The starting design was an antibody Fv, made of a heavy chain (HC) and a light chain (LC), modelled against a MafI family immunity protein.

Target sequence: MDLLKQEYVANAVTLFDLRLSESEITIYLDCINFMLEYCSDEQINQSINQYIACMDKEELSWRRDDLLVLIKSIEHKDFIPDRYK

Starting design: VH: EVQLQESGPSLVKPSQTLSLTCSVTGDSIKSKSLSWIRKFPGNKLEYMGYISSNGYIFYHPSLKSRISITRDTSKNQHYLQLSSVTTEDTATYYCANNRLKYWGEGTLVTVSA VL: DIVLTQSPATLSVTPGDSVSLSCRASQSILEFLHWYQQKSHESPRLLIKYAETRLSGIPSRFSGSGSGTDFTLSINSVETEDFGMYFCQQTVNEHSTFGGGTKLEIK

Co-folded model of the target and the binder:
């Protein structure tokens, strides 16, 4: 992971532009899928949503789907785990 | 389980400011982020902008000089302001959640002299 | 902005027919494409997310396919309740855009 840019925007939000590899994205996919399989909506909401976003399984699954689209677009999947091919 | 309802004037004169309110009932957690979309005569949809749950605001570039999206989380209300309107701003205005799964009923705003 | 071109503009069919609606993007949007239905006097309804994933409660006669620039919404055996407008939307970036729509009407 490389930091490309960091900026503070209105209402106390900081944005980051990051460069991520496909293997780093699959780590995040594994984390999300674990939470979707083994956590309740209450556990997810307590763990993630304290300050910045409402999170339940529906919202978390949309974040997973964003990452899945990126992985599916890769032409060469030599470093992608079989569970995402 | 979430309900969205737009309200505001149905008629606005050219050069005035169009002001709309989106009132959210039901699941208040899903009301923290909201999008505004409008549908022109002729069935063209335009994504106008959104406010995220953490307060990040995006405006469509064509509207950036004229649009303001704000919210009052204590009232579960979101607000749209569009300044310097012309007849080309005549449309049905919708509020929706940020993934556009839940939509309000829409409100027709006519801009006419 | 990314332009989404929907065709045909109007599709006249008899209930029971199977139809395909096209959405083409001016540049690759991967699978960041979503399909909406809007019946008369109703708000838009999300049918398909990410090109091919049907939302819960959407009848199985609706299906989506495609990636990159060419996308299709298929309705197998159109029912009378399916008539209305259909829109595609891209979300590959924050500058989200909609297609011009296809009107599905009774012949």
């Amino acid at each position: 992971m490389d930091l490309l840019k960091q900026e503070y925007v209105a209402n106390a939000v900081t944005l980051f532009d990051l460069r991520l590899s496909e293997s780093e994205i699959t780590i995040y996919l594994d984390c999300i899928n674990f939470m979707l399989e083994y956590c309740s909506d209450e556990q997810i909401n307590q763990s993630i949503n304290q300050y910045i976003a409402c999170m339940d399984k529906e919202e978390l699954s949309w974040r997973r789907d964003d990452l899945l689209v990126l992985i599916k677009s890769i032409e060469h999947k030599d470093f992608i785990p079989d569970r995402y091919k | 389980e979430v309900q969205l309802q737009e309200s505001g004037p149905s008629l606005v004169k050219p050069s005035q400011t169009l002001s709309l309110t989106c009132s959210v009932t039901g699941d208040s957690i899903k009301s923290k982020s909201l999008s505004w979309i409008r549908k022109f005569p002729g069935n063209k949809l335009e994504y106008m902008g959104y406010i995220s749950s953490n307060g990040y605001i995006f405006y469509h570039p064509s509207l950036k000089s004229r649009i303001s999206i704000t919210r009052d989380t204590s009232k579960n209300q979101h607000y749209l302001q569009l300044s310097s309107v012309t007849t080309e701003d005549t449309a049905t205005y919708y509020c929706a959640n940020n993934r556009l799964k839940y939509w309000g009923e829409g409100t027709l705003v006519t801009v006419s002299a | 902005d990314i332009v989404l071109t929907q065709s045909p503009a109007t599709l006249s069919v008899t209930p029971g027919d199977s139809v395909s609606l096209s959405c083409r993007a001016s540049q690759s949007i991967l699978e960041f494409l979503h399909w909406y239905q809007q019946k008369s006097h109703e708000s838009p309804r999300l049918l398909i997310k990410y090109a091919e994933t049907r939302l819960s409660g959407i009848p199985s006669r609706f299906s989506g396919s495609g990636s990159g620039t060419d996308f299709t919404l298929s309705i197998n055996s159109v029912e009378t309740e399916d008539f209305g407008m259909y829109f595609c939307q891209q979300t590959v970036n924050e500058h989200s855009t909609f297609g011009g729509g296809t009107k599905l009407e009774i012949k």

All structures and outcomes here came from computational predictions assessed at the interface, and none was measured. Residues are numbered sequentially along each chain, not by an antibody scheme.

The LC sat along a helical stretch of the target. LC Leu46, Lys49 and Tyr50 gathered around target Trp62, while LC Phe32 covered target Asp66, Val69 and Leu70. Salt bridges joined LC Lys49 to target Asp65, and LC Glu31 and Glu52 to target Lys72. HC Arg99 paired with target Asp66, and HC Lys30 and Lys101 with target Glu58. The first and second HC binding loops reached target Ala53, Cys54 and Leu15.

Each candidate was made from the best design so far, called the parent, and compared with it.

## Candidate 1: LC p.Leu30Thr + p.Tyr50Gly

LC Leu30, in CDR-L1, rested on target Ser73. LC Tyr50, in CDR-L2, lay across target Trp62, Asp65, Asp66 and Val69 and hydrogen-bonded to Asp66. Together the mutations were predicted to hurt binding, and the parent was kept.

The candidate could not be placed reliably on the target. Glycine offers neither a ring nor a hydroxyl, which was a plausible cause, although its effect was not separated from that of the threonine.

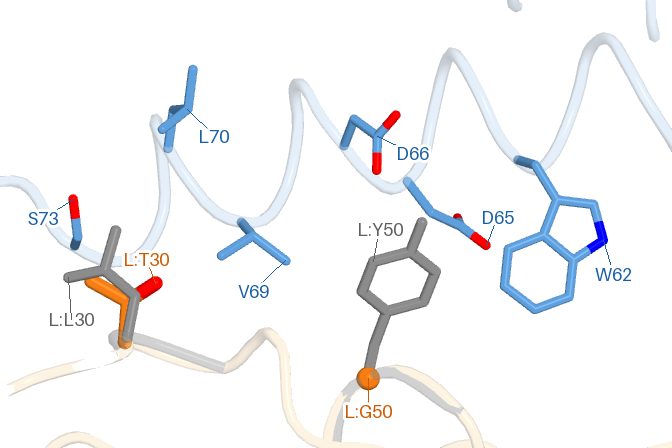
LC p.Leu30Thr + p.Tyr50Gly overlaid on the parent's pose, with old side chains in gray, new ones in orange, and target Trp62, Asp65, Asp66, Val69, Leu70 and Ser73 in blue. Here and below, any dashes link polar atoms that lie close in one sampled model; the discussion ignores those that don't recur across predictions.

## Candidate 2: HC p.Ser53Gly + p.Lys101His

HC Ser53, in CDR-H2, touched target Ala53, and HC Lys101, in CDR-H3, formed a salt bridge with target Glu58. With both mutations, the modelled complex appeared less stable than the parent's, and neither was retained.

No dependable pose emerged. Histidine is shorter than lysine and mostly neutral, so it probably made a poorer partner for the glutamate. The glycine may also have loosened its loop.

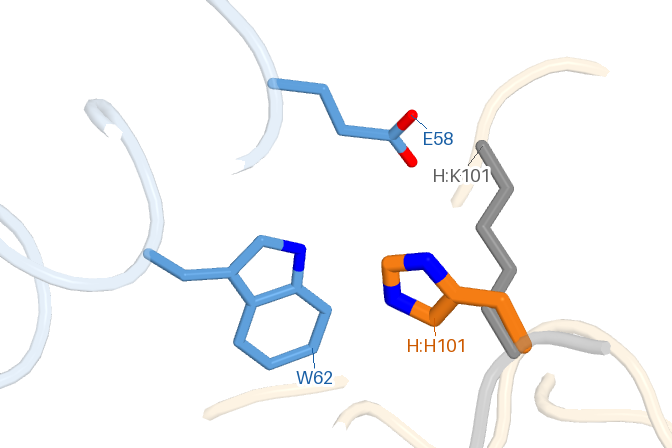
HC p.Lys101His overlaid on the parent's pose, beside target Glu58 and Trp62.

## Candidate 3: HC p.Ile29Met + p.Asn98Ser

HC Ile29, in CDR-H1, leaned on Cys54 in a target loop, while HC Asn98, in CDR-H3, only grazed target Glu59. Predicted binding showed a gain over the parent, and this candidate took its place.

HC Met29 still met target Cys54, and HC Ser98 stayed at the fringe of target Glu59. These nearly unchanged contacts did not explain the gain, and neither mutation could be credited alone.

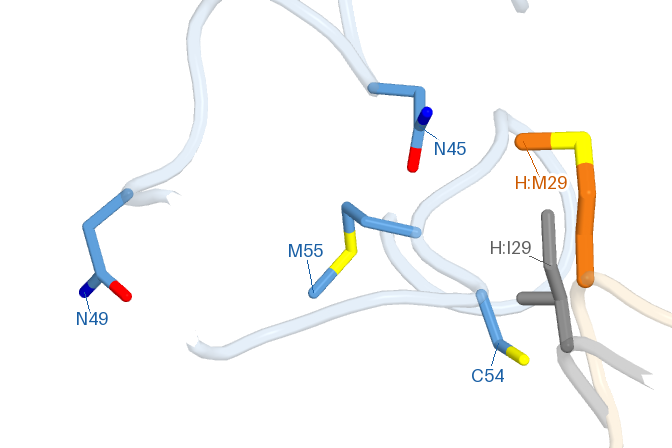
HC p.Ile29Met with target Asn45, Asn49, Cys54 and Met55.

## Candidate 4: HC p.Met29Leu + p.Ile57Thr

HC Met29 lay against target Cys54, and HC Ile57, in CDR-H2, against target Asn11. The pair of mutations left predicted binding about the same, so the parent stayed.

HC Leu29 reached target Asn45 as well as Cys54, whereas the smaller HC Thr57 only brushed target Asn11. A small gain may have offset a small loss, or neither change may have mattered much.

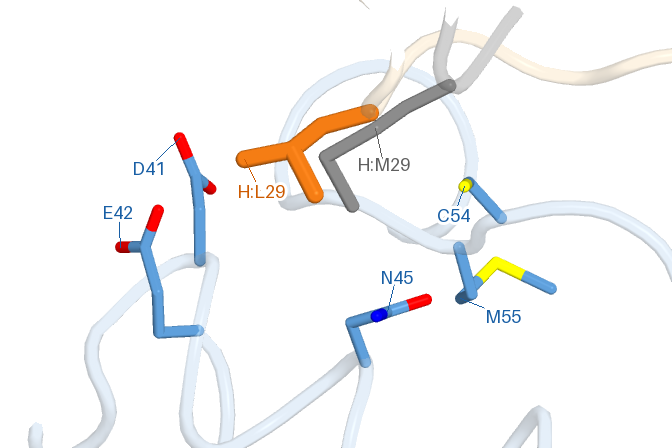
HC p.Met29Leu near target Asn45, Cys54 and Met55.

## Candidate 5: HC p.Lys30Phe + p.Lys101Asp

HC Lys30, in CDR-H1, touched target Cys54, and both it and HC Lys101 formed salt bridges with target Glu58. Carrying these mutations, the predicted complex appeared far less stable than the parent's, and the candidate was dropped.

Its position on the target was uncertain. The likely problem was electrostatic, since target Glu58 lost its lysine partners and an aspartate in place of one could repel it.

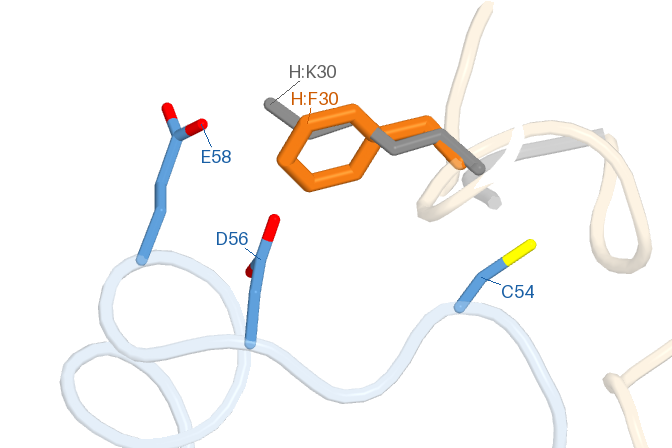
HC p.Lys30Phe overlaid on the parent's pose, with target Cys54, Asp56 and Glu58.

## Candidate 6: HC p.Lys32Leu

HC Lys32, in CDR-H1, rested against target Ala53. The result for computed binding was a large loss relative to the parent, so the lysine stayed.

There was no trustworthy pose from which to read new contacts. A branched, nonpolar leucine may have fitted this loop less well than a flexible lysine, or the positive charge may have been useful near an acidic surface. The modest original contact did not account for the size of the loss.

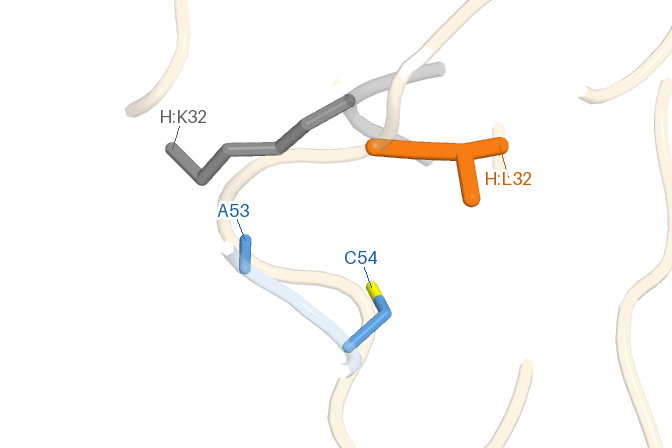
HC p.Lys32Leu beside target Ala53 and Cys54.

## Candidate 7: HC p.Ser28Ile + p.Asn54Leu

HC Ser28, in CDR-H1, had no consistent contact with the target, while HC Asn54, in CDR-H2, touched target Ile52. These mutations were predicted to weaken binding and were not carried forward.

The model did not settle on a clear arrangement. Leucine might seem a natural neighbour for isoleucine, but small polar residues often support loop turns, and replacing either could have disturbed the binder's shape.

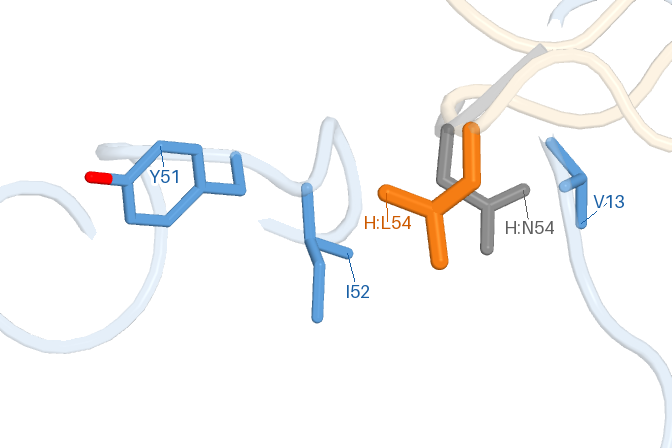
HC p.Asn54Leu with target Val13, Tyr51 and Ile52.

## Candidate 8: HC p.Ser33Glu

HC Ser33, in CDR-H1, made no lasting contact with the target. With glutamate there, the modelled complex appeared more stable than the parent's, and the candidate became the new parent.

HC Glu33 lay close to target Glu59, a pairing of like charges that would ordinarily be unfavorable. The gain belonged to this mutation, but the contacts did not explain it. An indirect effect on the neighbouring loops was one possibility.

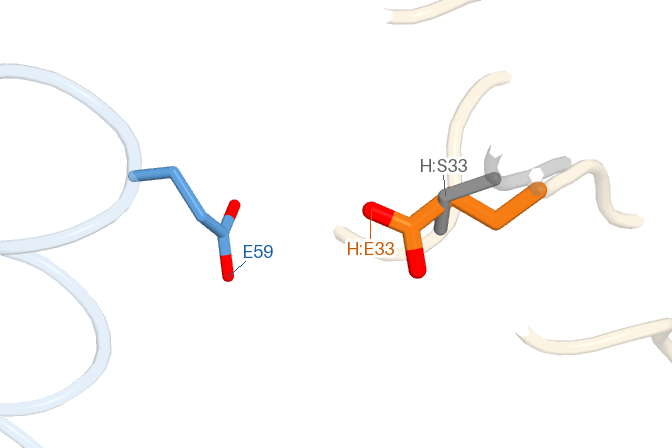
HC p.Ser33Glu beside target Glu59.

## Candidate 9: LC p.Tyr50Lys

LC Tyr50 spanned target Trp62, Asp65, Asp66 and Val69, with hydrogen bonds to Asp66 and the backbone of Trp62. The mutation was predicted to hurt binding severely, and the tyrosine was kept.

No reliable pose was found. Lysine complements aspartates in charge, but probably could not replace the broad ring and precisely placed hydroxyl. That reading also fitted the loss in candidate 1, which had glycine here.

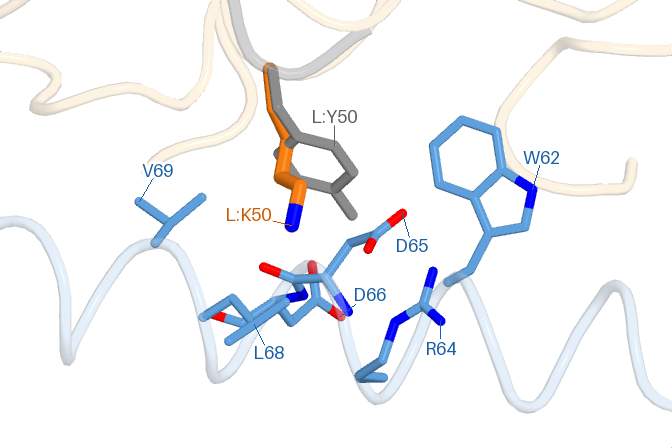
LC p.Tyr50Lys overlaid on the parent's pose, near target Trp62, Asp65, Asp66 and Val69.

## Candidate 10: HC p.Tyr56Phe + LC p.Phe32His

HC Tyr56, in CDR-H2, lay on the target's strand residues Val13 and Leu15. LC Phe32, in CDR-L1, covered target Val69 and Leu70. Predicted binding fell far below that of the parent, which was retained.

HC Phe56 still found nonpolar partners in target Val9 and Leu15, but LC His32 only skimmed target Val69 and Leu70. LC Tyr50 lost its hydrogen bond to the target backbone, LC Leu30 left target Ser73, and HC Met29 left target Asn45, although LC Lys49 gained packing against target Asp65. A polar histidine on a hydrophobic patch seemed the likelier cause, but the missing tyrosine hydroxyl could also have contributed.

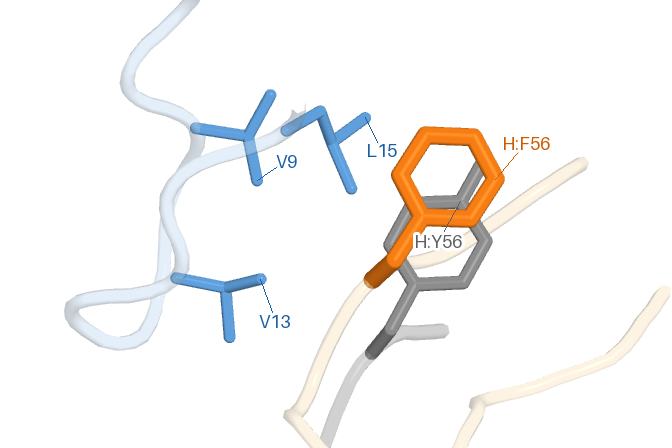
HC p.Tyr56Phe with target Val9, Val13 and Leu15.

## Candidate 11: HC p.Arg99Phe + p.Lys101Asn

HC Arg99, in CDR-H3, formed salt bridges with target Glu59 and Asp66 and lay against Trp62, close to the like-charged Arg63. HC Lys101 paired with target Glu58. With both replaced, the computed complex appeared far less stable than the parent's, and the candidate was set aside.

HC Phe99 pressed against target Glu59, Trp62 and Arg63, while HC Asn101 hydrogen-bonded to target Glu58 and touched Trp62. Both remained in contact, which suggested that neutral interactions were a poor substitute for salt bridges on this acidic surface.

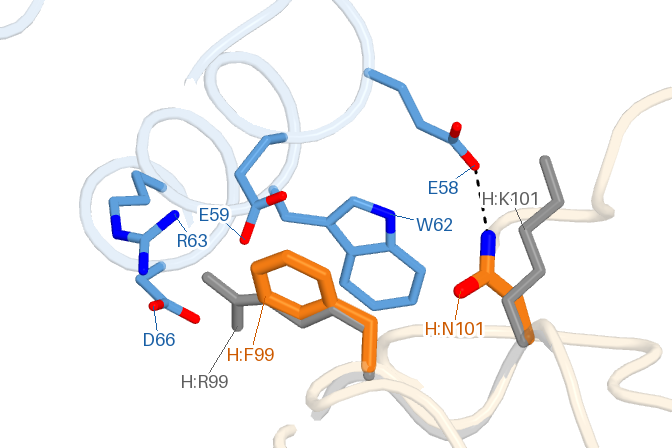
HC p.Arg99Phe + p.Lys101Asn with target Glu58, Glu59, Trp62, Arg63 and Asp66.

## Candidate 12: HC p.Glu33His + p.Tyr102Arg

HC Glu33 sat near target Glu59, and HC Tyr102, in CDR-H3, lay against target Glu58 and hydrogen-bonded to it. The outcome was a large loss in predicted binding, and the parent stood.

Neither new residue held a steady contact. The salt bridges from HC Lys30 to target Glu58 and from HC Arg99 to target Glu59 also disappeared. Other changes looked helpful, including a hydrogen bond from HC Ser98 to target Glu59 and the separation of HC Asp27 from target Asp56. Disruption around the two target glutamates probably outweighed them, though either mutation could have been responsible.

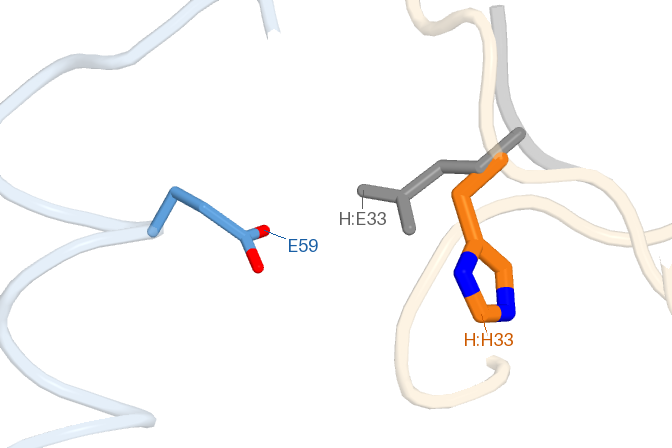
HC p.Glu33His beside target Glu59.

## Candidate 13: HC p.Met29Ile + p.Ser52Glu

HC Met29 touched target Asn45 and Cys54, while HC Ser52, in CDR-H2, had no regular target partner. The mutations were predicted to help binding, and both passed into the new parent.

The restored HC Ile29 reached target Met55 as well as Asn45 and Cys54, whereas HC Glu52 made no steady contact. HC Lys30 gained packing against target Glu59, and LC Phe32 against target Asp66, while HC Arg99 lost its salt bridge to target Glu59. A closer overall fit may have produced the gain, but the share of each mutation was unknown.

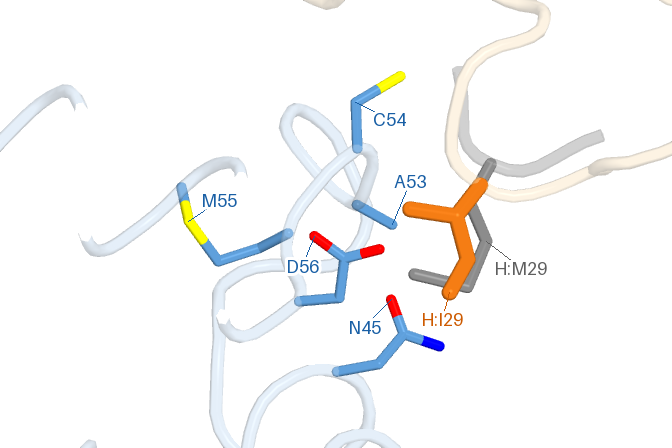
HC p.Met29Ile near target Asn45, Cys54 and Met55.

## Candidate 14: HC p.Ile29Tyr + p.Tyr56Gln

HC Ile29 nestled against target Asn45, Cys54 and Met55, and HC Tyr56 covered target Val9, Val13 and Leu15. Carrying both mutations, the modelled complex appeared less stable than the parent's, and neither was adopted.

HC Tyr29 no longer reached target Met55, and HC Gln56 lost target Val9, although LC Tyr50 gained packing against target Asp66. The bulky tyrosine may have fitted the loop poorly, or polar glutamine may have been a weaker cover for the nonpolar strand residues.

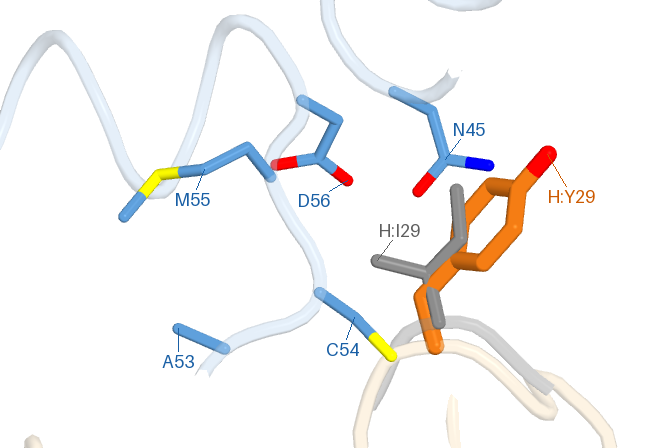
HC p.Ile29Tyr near target Asn45, Cys54 and Met55.

## Candidate 15: LC p.Phe32Leu

LC Phe32 lay across Asp66, Val69 and Leu70 on the target helix. Computed binding showed a large loss relative to the parent, so the phenylalanine remained.

LC Leu32 held on only to target Val69. Packing was also lost between LC Glu31 and target Lys72, HC Ile29 and target Asn45, and HC Lys30 and target Glu59. Taken with the histidine in candidate 10, this suggested that the site needed a large nonpolar ring, with hydrophobicity alone being insufficient.

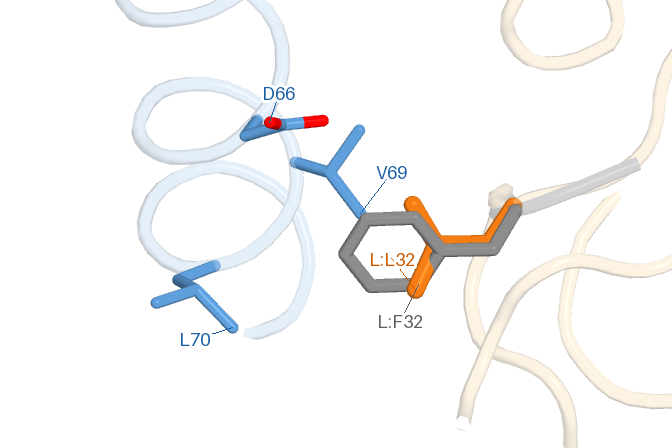
LC p.Phe32Leu with target Asp66, Val69 and Leu70.

## Candidate 16: HC p.Ile29Arg

HC Ile29 contacted target Asn45, Cys54 and Met55. The mutation made little difference to predicted binding, and the parent was kept.

HC Arg29 touched only target Cys54, and HC Lys30 shifted its packing from target Glu59 to Cys54. Every residue tried at HC position 29 had kept the contact with target Cys54, so arginine's aliphatic stem may have been enough.

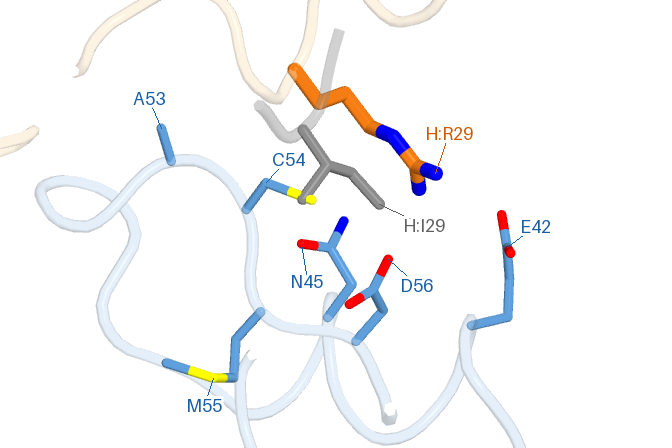
HC p.Ile29Arg near target Glu42, Asn45, Cys54, Met55 and Asp56.

## The final design

Candidate 13 was the best overall. It differed from the start by HC p.Ser33Glu + p.Ser52Glu + p.Asn98Ser, with HC position 29 back at isoleucine. Its predicted binding was far better than that of the starting design, and its interface was modelled with moderate confidence.

Final design: VH: EVQLQESGPSLVKPSQTLSLTCSVTGDSIKSKELSWIRKFPGNKLEYMGYIESNGYIFYHPSLKSRISITRDTSKNQHYLQLSSVTTEDTATYYCANSRLKYWGEGTLVTVSA VL: DIVLTQSPATLSVTPGDSVSLSCRASQSILEFLHWYQQKSHESPRLLIKYAETRLSGIPSRFSGSGSGTDFTLSINSVETEDFGMYFCQQTVNEHSTFGGGTKLEIK

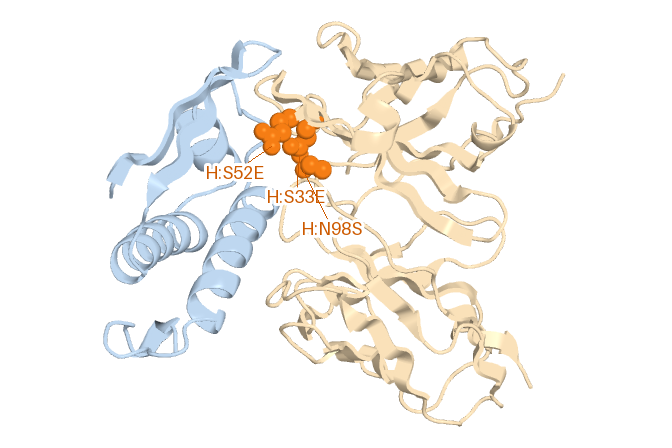
The whole final complex, with the target in pale blue, the binder in pale orange and the side chains that differ from the start as orange spheres.

## What the target wanted from a binder

The predictions favored aromatic side chains against the target helix: tyrosine at LC 50, for packing and hydrogen bonds around target Trp62 and Asp66, and phenylalanine at LC 32, over target Val69 and Leu70. Single mutations at either position, or at HC Lys32 beside the target loop, caused large predicted losses.

They also favored positive side chains at HC 30, 99 and 101, facing target Asp56, Glu58 and Asp66, along with HC Tyr102 at target Glu58 and HC Tyr56 on the nonpolar strand residues. That evidence came from paired mutations and was less certain for any one position. HC 29 was more tolerant, and the retained changes arose at HC 33, 52 and 98, which had begun with little or no target contact.

On these predictions, the changes to avoid were shrinking the aromatic contacts or making them more polar, removing or reversing the positive charges facing the acidic patch, and exchanging polar loop residues for hydrophobic ones merely because a nonpolar target residue lay nearby.